A nanobody against glucose-1-phosphate thymidylyltransferase

The target was glucose-1-phosphate thymidylyltransferase from Chloroflexota, possibly a single domain of it: MFAPNDFFDLSNFEHRVIFEDPRVRNVWDVLKLIDDYLNAILEPQILGQVDPRAYLIGEQIYIAPGARVEAGAYITGPTYIGAGSVVRHGAYIRGKALVGQNCVVGHDTEVKNAIFLNDAKAGHFAYVGDSILGNKVNLGAGTKLANFKLRGTEIRLRIDGKIIPTGLRKFGAILGDDVSLGCNTVCNPGALVGPRSGAHALSLISGYHSAESLIKNQRT

The starting nanobody, numbered sequentially along its chain, was: QVQLQESGGGLVQAGGSLRLSCAASGRTSSIFRMGWFRQAPGKEREFVATILVVRGKTYYTDSVKGRFTISRDNAKNTVYLQMNSLKPDDTAVYYCAANTYFSKLYNNPELFEYWGQGTQVTVSS

Backbone model:
């Protein structure tokens, strides 16, 4: 079993209750709850600084005080942008997005059905679908968290020689606190990276990596 | 498992004030919403006030707006109901309630999983 506390320090996360739901047996179970959670807590309100040239589509959007949304960003709901977070020019938020405090959804970064814990950054040309970014995660430019297998089958995890069914057909990555991925990293569907791990540029990440792993490019 | 214990009920004259407390124990980190319902003799249990644990958003039945205030002390896992300008029609047993699942419905007692034993509030003329 992989508990949320194996990946994240939730003590300062405003939305920690989503991880405490009785339906969460494994950390990836949270991915099925984001829509329900947002529908339960959202009261549409724009309290941050939103450039008039940003596209906020529909009414299921909350922008917290101190948050900023730049010109050219495109946001659909349900979406929650926490205090101090920035949504940069050209960002594309496709709903079911739960963004914590002081995060960056960067230029041309695309997000759907995802959680950013506090201080997480996907600064440049990233894809973050069906994923969870822990506190202070940094995605190097161009990182893609692939969320769908080419054959469209259930995503299954191979951990310690055992096959664990996830019950998910879409599952990007779950990146623990302080994970730092180099530019143009690709995670295969269902990647689990323990806290304080890192990966070099151009890495391909599959499966489970324990805390404090250094994931190296296999170029020899 | 969440357990709820109310306190602070009693007898008060019309126009007076009372403060109810509800202490939660057990698996309190999973609580999504807490609140107060009341039941007068011969009547069904009715919504009074609820609070969403996330961000502390509050909801009130119309008859208590401006008179009652719900609040929560996260450190003590305790919810309070400050009742001011009390009227005889406020006489009831007041129940603390909590739930752990996500719903935007805030006022339906059937959606609450955990209940206290109740505390009597009596407002005399």
């Amino acid at each position: 079993m992989f508990a949320p506390n194996d990946f994240f320090d939730l003590s300062n996360f405003e939305h920690r209750v989503i991880f405490e739901d009785p339906r969460v047996r494994n950390v990836w179970d949270v991915l099925k709850l984001i829509d329900d959670y947002l529908n339960a807590i959202l009261e549409p309100q724009i309290l941050g600084q939103v450039d008039p040239r940003a596209y906020l589509i529909g009414e299921q959007i909350y922008i917290a005080p101190g948050a900023r949304v730049e010109a050219g960003a495109y946001i659909t709901g349900p979406t929650y942008i926490g205090a101090g977070s920035v949504v940069r020019h050209g960002a594309y938020i496709r709903g079911k997005a739960l963004v914590g405090q002081n995060c960056v959804v960067g230029h041309d970064t695309e997000v759907k059905n995802a959680i950013f814990l506090n201080d997480a950054k996907a600064g440049h040309f990233a894809y973050v679908g069906d994923s969870i970014l822990g506190n202070k995660v940094n995605l190097g430019a161009g990182t893609k968290l692939a969320n769908f297998k080419l054959r469209g089958t259930e995503i299954r995890l191979r951990i310690d020689g055992k096959i664990i069914p996830t019950g998910l057909r879409k599952f990007g990555a779950i990146l623990g606190d302080d994970v730092s991925l180099g530019c143009n990293t690709v995670c295969n569907p269902g990647a689990l990276v323990g806290p304080r791990s890192g990966a070099h540029a151009l890495s391909l990440i599959s499966g489970y990596h324990s805390a404090e792993s250094l994931i190296k490019n296999q170029r020899t | 498992q969440v357990q709820l214990q109310e306190s602070g009920g009693g007898l008060v004259q019309a126009g007076g004030s009372l403060r109810l407390s509800c202490a939660a124990s057990g698996r309190t980190s999973s609580i999504f919403r807490m609140g107060w319902f009341r039941q007068a003799p011969g009547k069904e249990r009715e919504f009074v006030a609820t609070i969403l644990v996330v961000r502390g958003k509050t909801y009130y039945t119309d008859s208590v707006k401006g008179r009652f205030t719900i609040s929560r002390d996260n450190a003590k896992n305790t919810v309070y109901l400050q009742m001011n300008s009390l009227k005889p029609d406020d006489t009831a047993v007041y129940y603390c309630a909590a739930n752990t699942y996500f719903s935007k419905l805030y006022n339906n007692p059937e959606l609450f999983e955990y209940w206290g034993q109740g505390t009597q509030v009596t407002v005399s003329s």

All structures and binding effects described here were computed, and however plausible, none was measured.

The first variant combined R27F and F32Y in CDR1 and ranked far worse than the start. The binder's Arg27 had hydrogen-bonded to the backbone of target Glu20, while its Phe32 lay against target Tyr37, Ala40 and Ile41. The variant could not be placed reliably. Phenylalanine cannot make arginine's hydrogen bond, and tyrosine brings a hydroxyl to a largely nonpolar patch, so either change might have been responsible.

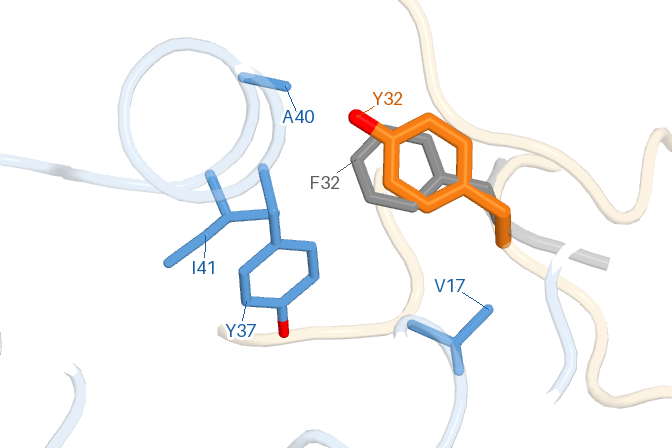
F32Y near target Val17, Tyr37, Ala40 and Ile41, with the old side chain gray, the new one orange and target residues blue. These views use one predicted model apiece and draw its polar contacts as dashes; the text goes by what most predictions agree on, which may be fewer bonds.

With V54A in CDR2, the modelled interface deteriorated. Valine had rested on target Tyr37, whereas alanine only grazed Glu14 and Val17. The binder's Arg55 picked up contacts with target Ile41 and Tyr80, but its Leu52 left Ile41, suggesting that the shorter side chain let the loop resettle less favorably.

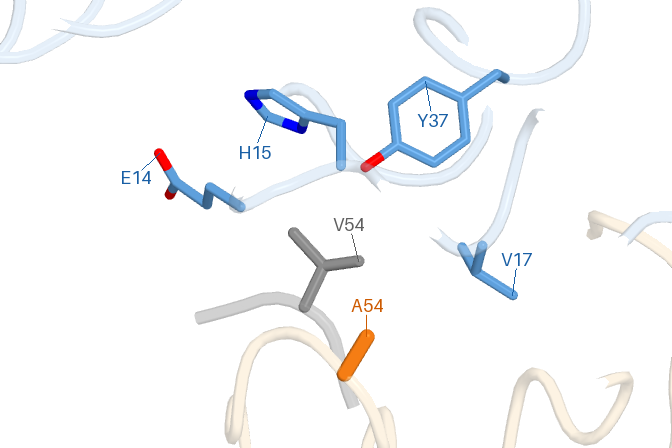
V54A with target Glu14, His15, Val17 and Tyr37.

S29T in CDR1, together with F102D, S103R and K104R in CDR3, gave a far poorer predicted binder. No dependable pose emerged. The binder's Ser29 had hydrogen-bonded to target Glu20, and its Phe102 had nestled among target Ile18, Asp21, Leu33, Asp36 and Tyr37. Putting a carboxylate between hydrophobic side chains and aspartates is the likeliest problem, though it was not tested alone.

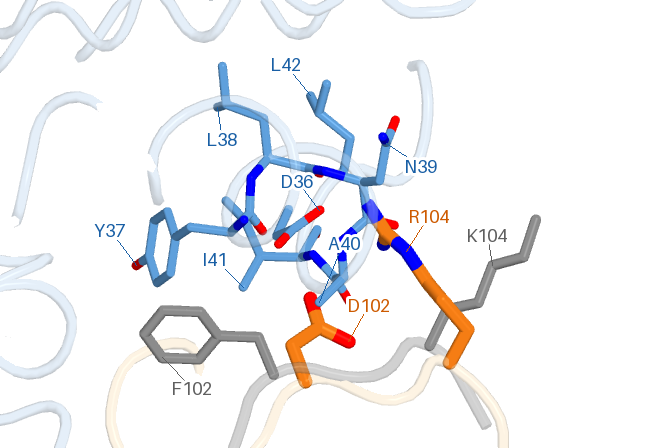
F102D and K104R laid onto the earlier pose, beside target residues Asp36 through Leu42.

The predicted effect of F32W was negative. Tryptophan kept phenylalanine's contacts and also reached target Val17. Despite some gains nearby, the binder's Leu52, Val54 and Phe102 lost their packing on target Ile41, Tyr37 and Leu33, respectively. The larger ring probably made room at its neighbors' expense.

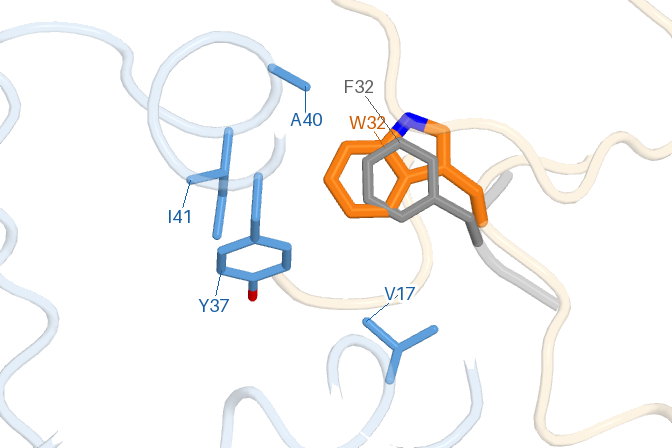
F32W against target Val17, Tyr37, Ala40 and Ile41.

A variant carrying R27A, S29Y, F32Y and Y101L ranked far worse. Its position on the target was uncertain. It removed both the arginine and the serine that had bonded to target Glu20 and again put tyrosine at binder position 32, while the Tyr101 it replaced had no stable contact. The blame could not be divided.

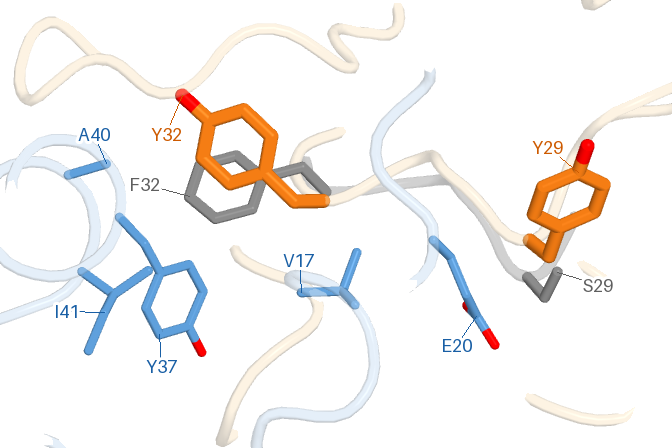
F32Y and S29Y with target Val17, Glu20, Tyr37, Ala40 and Ile41.

V54I was expected to be a weaker binder than the start. Isoleucine packed against target Glu14, His15 and Ile41 instead of Tyr37. Since alanine had also given up Tyr37, valine's fit against that ring may have mattered in the starting loop.

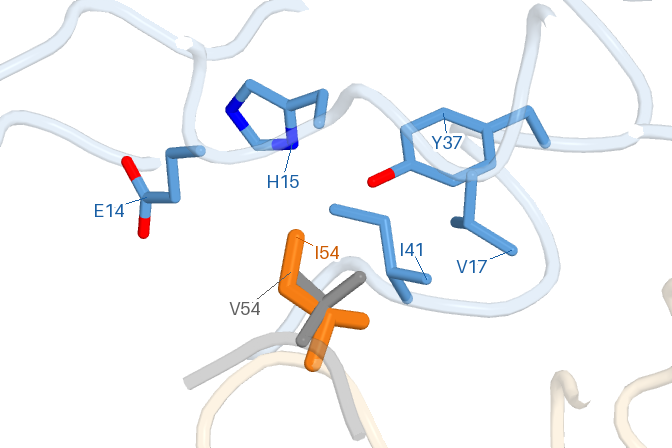
V54I among target Glu14, His15, Val17, Tyr37 and Ile41.

Y101R in CDR3 ranked better and became the best design so far. Neither tyrosine nor arginine touched the target consistently, so the contacts did not explain the gain. Longer-range attraction to the acidic surface around target Asp21 is one possibility.

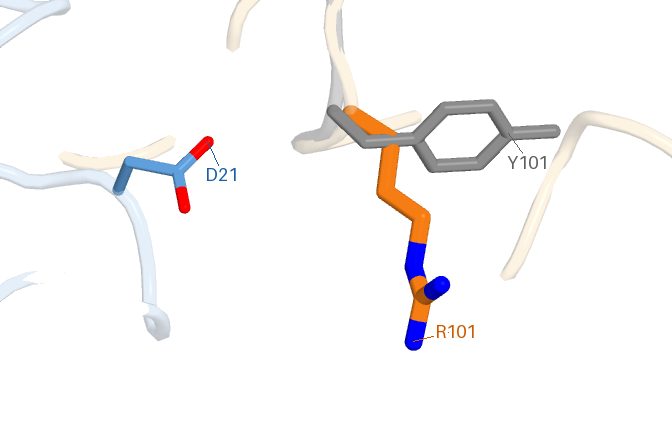
Y101R and target Asp21.

Adding F32V, L52K, S103W and K104I to that design had a strongly negative predicted effect. The model found no convincing pose. The binder's Phe32 and Leu52 had both packed on target Ile41, Ser103 had brushed target Ala40, and Lys104 had hydrogen-bonded to the backbone of target Asn39 and Leu42. A charge beside Ile41, lost hydrogen bonds and altered side-chain sizes could all have contributed.

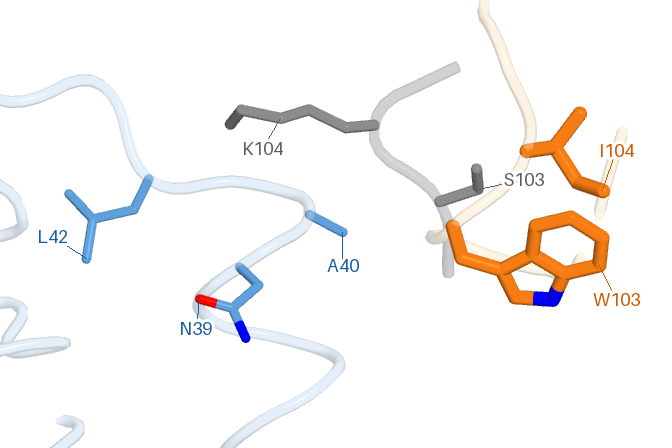
S103W and K104I laid onto the earlier pose, near target Asn39, Ala40 and Leu42.

The modelled interface deteriorated sharply with T58E, F102P, S103T and N107S. Of phenylalanine's partners on the target, proline retained only Tyr37. Binder positions 58 and 107 stayed out of steady contact, and Thr103 skimmed target Ala40 as serine had. That makes the vacated hydrophobic site, perhaps with a constrained CDR3 backbone, the main suspect.

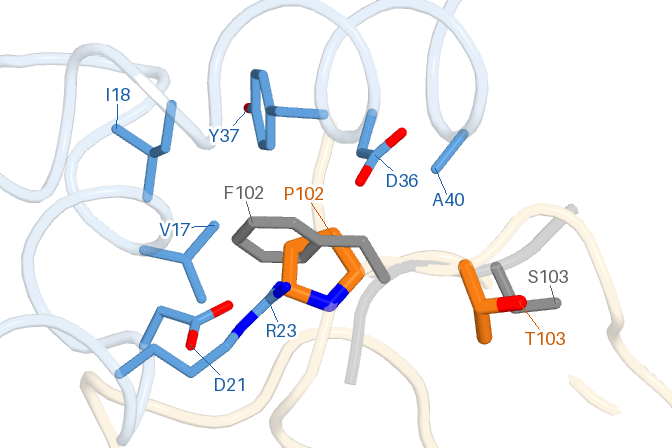
F102P and S103T with target Val17, Ile18, Asp21, Arg23, Asp36, Tyr37 and Ala40.

F102L alone left the ranking about the same, and phenylalanine was kept. Leucine still packed on target Ile18, Asp21, Leu33 and Tyr37, missing Asp36, and its backbone hydrogen-bonded to Asp21 and Arg23. Other contacts shifted too, with the binder's Ser29 losing target Glu20. A sizeable aliphatic group could apparently stand in for the ring in this setting.

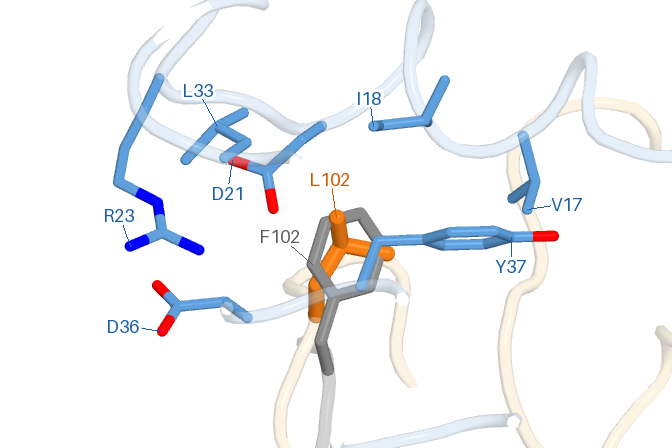
F102L among target Val17, Ile18, Asp21, Arg23, Leu33, Asp36 and Tyr37.

K57R in CDR2 with N99Q in CDR3 gave a better predicted binder, and both joined Y101R in the best design so far. The contacts offered no clear reason. Arginine packed on target Glu43 without lysine's salt bridge, and binder position 99 had no lasting contact either way. The binder's Arg101 now lay against target Pro22 and Arg23, adding packing but bringing like charges together.

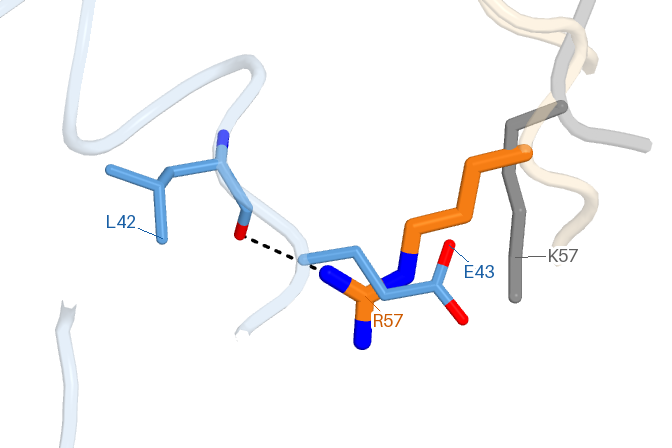
K57R beside target Leu42 and Glu43.

The modelled interface improved with F32L, V54A, R55L and L105D, all of which were carried forward. The binder's Arg55 had hydrogen-bonded to target Gln45 and Tyr62 and rested on Tyr62 and Tyr80; leucine packed instead on Glu14, His15 and Ile41. Binder Leu32 touched phenylalanine's former patch only lightly, Ala54 grazed target Glu14, and Asp105 made no steady contact.

Meanwhile, the binder's Arg33 gained a hydrogen bond to the backbone of target Ala40, its Arg57 formed a salt bridge with target Glu43, and its Arg101 withdrew from target Arg23. Smaller side chains may have allowed better seating, although no single change could be credited. V54A, unfavorable alone, was at least tolerated here, where valine had already slipped almost off target Tyr37.

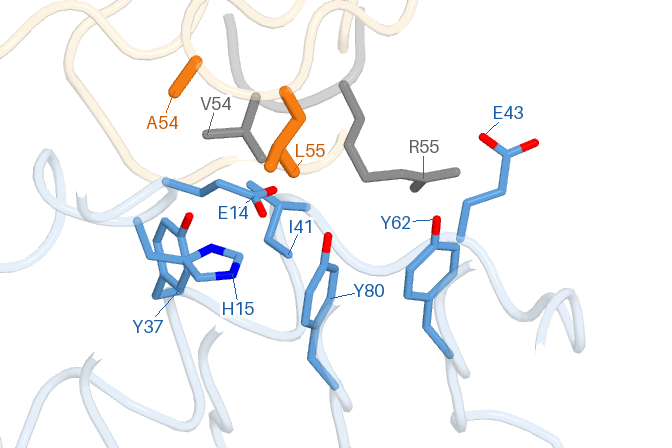
R55L and V54A with target Glu14, His15, Tyr37, Ile41, Glu43, Tyr62 and Tyr80.

R57L ranked worse than this new design. Leucine preserved the packing on target Glu43 but lost arginine's salt bridge to it and its hydrogen bond to the backbone of target Ile41. Bulk alone seemed insufficient at a site that offers a carboxylate and a backbone carbonyl to a positively charged donor.

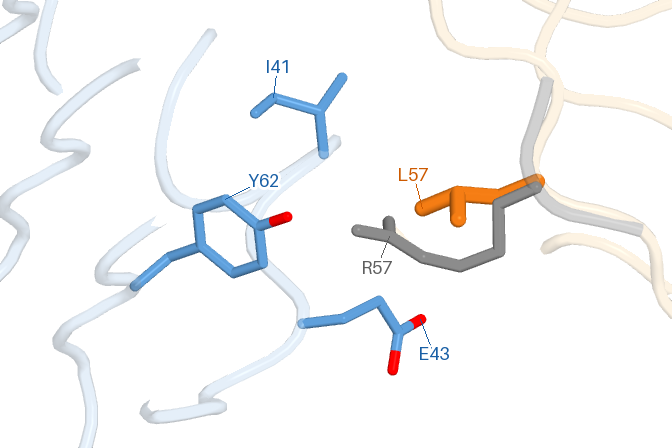
R57L near target Ile41, Glu43 and Tyr62.

The CDR1 changes R27H, S30L, I31L and L32I were expected to make a much weaker binder. Arg27 had held target Glu20 through a salt bridge and a hydrogen bond to its backbone, and the shorter, mostly uncharged histidine made no stable contact. Binder Leu30 packed on Glu20, Leu31 still just brushed target Val17, and Ile32 packed on Val17 alone. The added packing probably could not replace the polar anchor, though these changes were not separated.

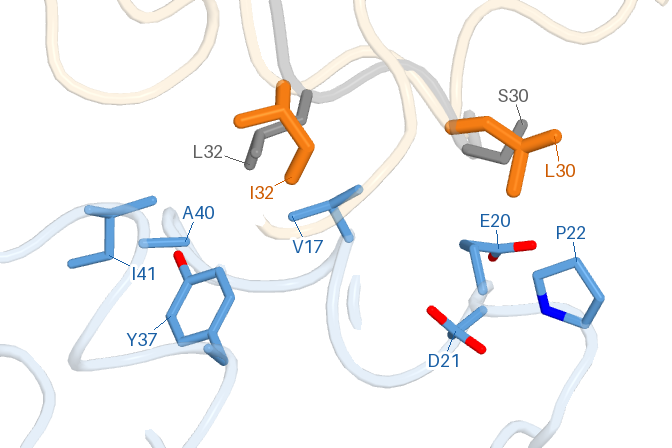
L32I and S30L with target Val17, Glu20, Asp21, Pro22, Tyr37, Ala40 and Ile41.

Restoring the original ring with L32F had a negative predicted effect. Phenylalanine pressed more closely than leucine on target Val17, Ala40 and Ile41, yet the binder's Arg33 lost its hydrogen bond to Ala40, Leu52 left Ile41, and Leu55 left target His15. This isolated a benefit of leucine in the current design and, like the tryptophan variant, suggested that extra bulk here displaces useful neighbors.

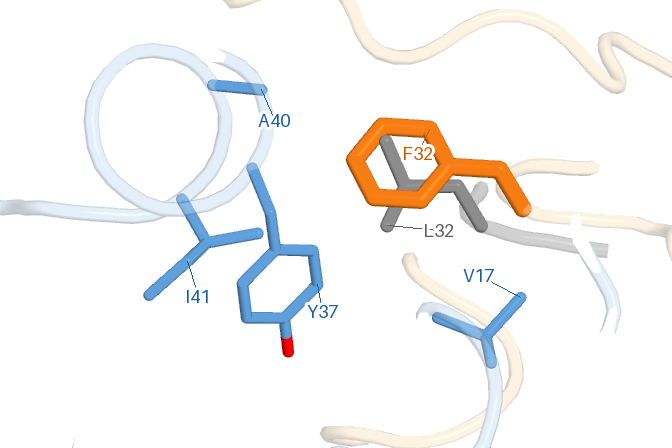
L32F against target Val17, Tyr37, Ala40 and Ile41.

Combining I31V, L32F, R33I and F102L produced a far poorer predicted binder. Binder Val31 remained marginal and Phe32 packed on its usual patch, but Ile33 could not supply arginine's hydrogen bond to target Ala40. Leu102 now reached only target Asp36 and Tyr37, so a change that was neutral earlier may have been costly in this company.

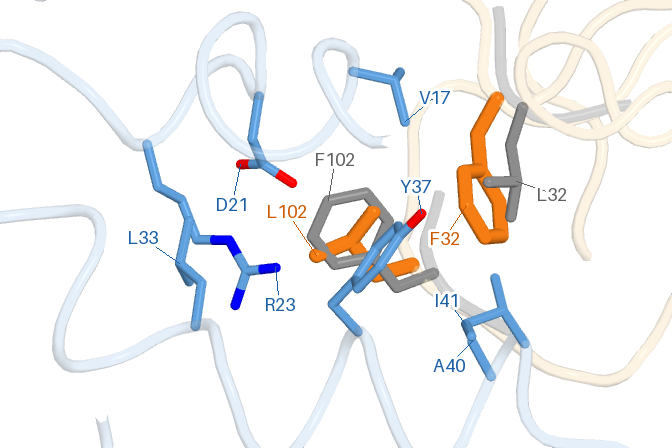
F102L and L32F with target Val17, Asp21, Arg23, Leu33, Tyr37, Ala40 and Ile41.

S103V was essentially neutral in the ranking and was not kept. Valine, like serine, only skimmed target Ala40, although the binder's Phe102 gained packing on target Val17. Such a peripheral position probably had little use for the hydroxyl.

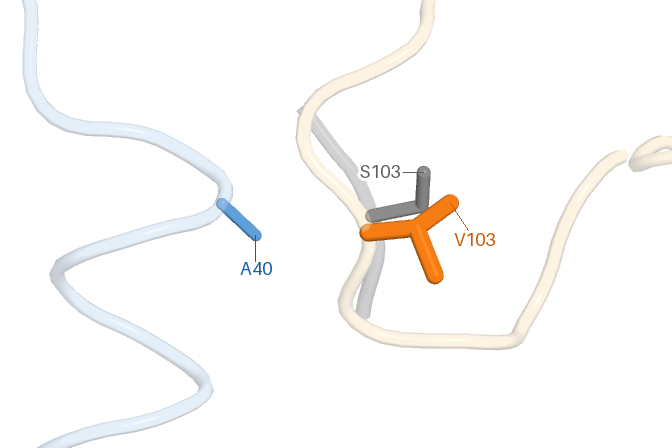
S103V beside target Ala40.

The best design overall carried F32L, V54A, R55L, K57R, N99Q, Y101R and L105D. It ranked far better than the start, and its interface was predicted with confidence: QVQLQESGGGLVQAGGSLRLSCAASGRTSSILRMGWFRQAPGKEREFVATILVALGRTYYTDSVKGRFTISRDNAKNTVYLQMNSLKPDDTAVYYCAAQTRFSKDYNNPELFEYWGQGTQVTVSS

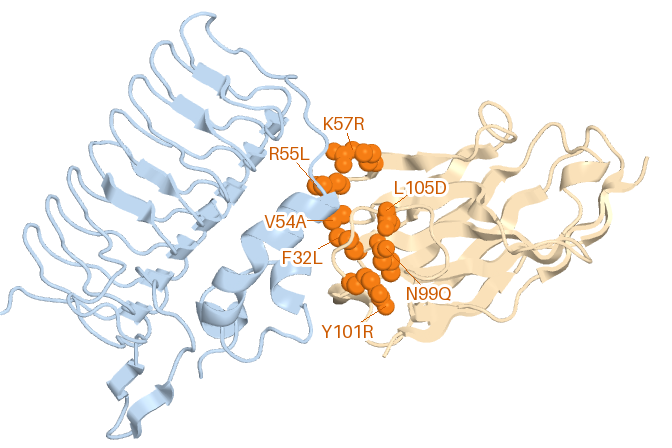
The final complex, with the target pale blue, the binder pale orange and side chains that differ from the start as orange spheres.

For this target, the predictions favor hydrophobic packing flanked by polar anchors. Binder position 102 needs a substantial nonpolar side chain among target Ile18, Asp21, Leu33, Asp36 and Tyr37; phenylalanine served throughout, and leucine matched it in one setting. Binder Leu52 and Leu55 cover target Ile41, with Leu55 extending to Glu14 and His15. Around this core, binder Arg27 and Ser29 hold target Glu20, Arg33 bonds to the backbone of target Ala40, and Arg57 engages target Glu43 and the Ile41 backbone. Among these anchors, only position 57 was tested alone. Arginine is also favored at binder position 101, despite lacking a steady contact.

The predictions argue against stripping the anchors of their charges or hydrogen-bond donors, against aspartate or proline at binder position 102, and against large rings at position 32, where leucine's light touch appears to leave room for its neighbors. The choice at position 54 seems to depend on its surroundings, with valine preferred in the starting loop and alanine accepted alongside Leu32 and Leu55.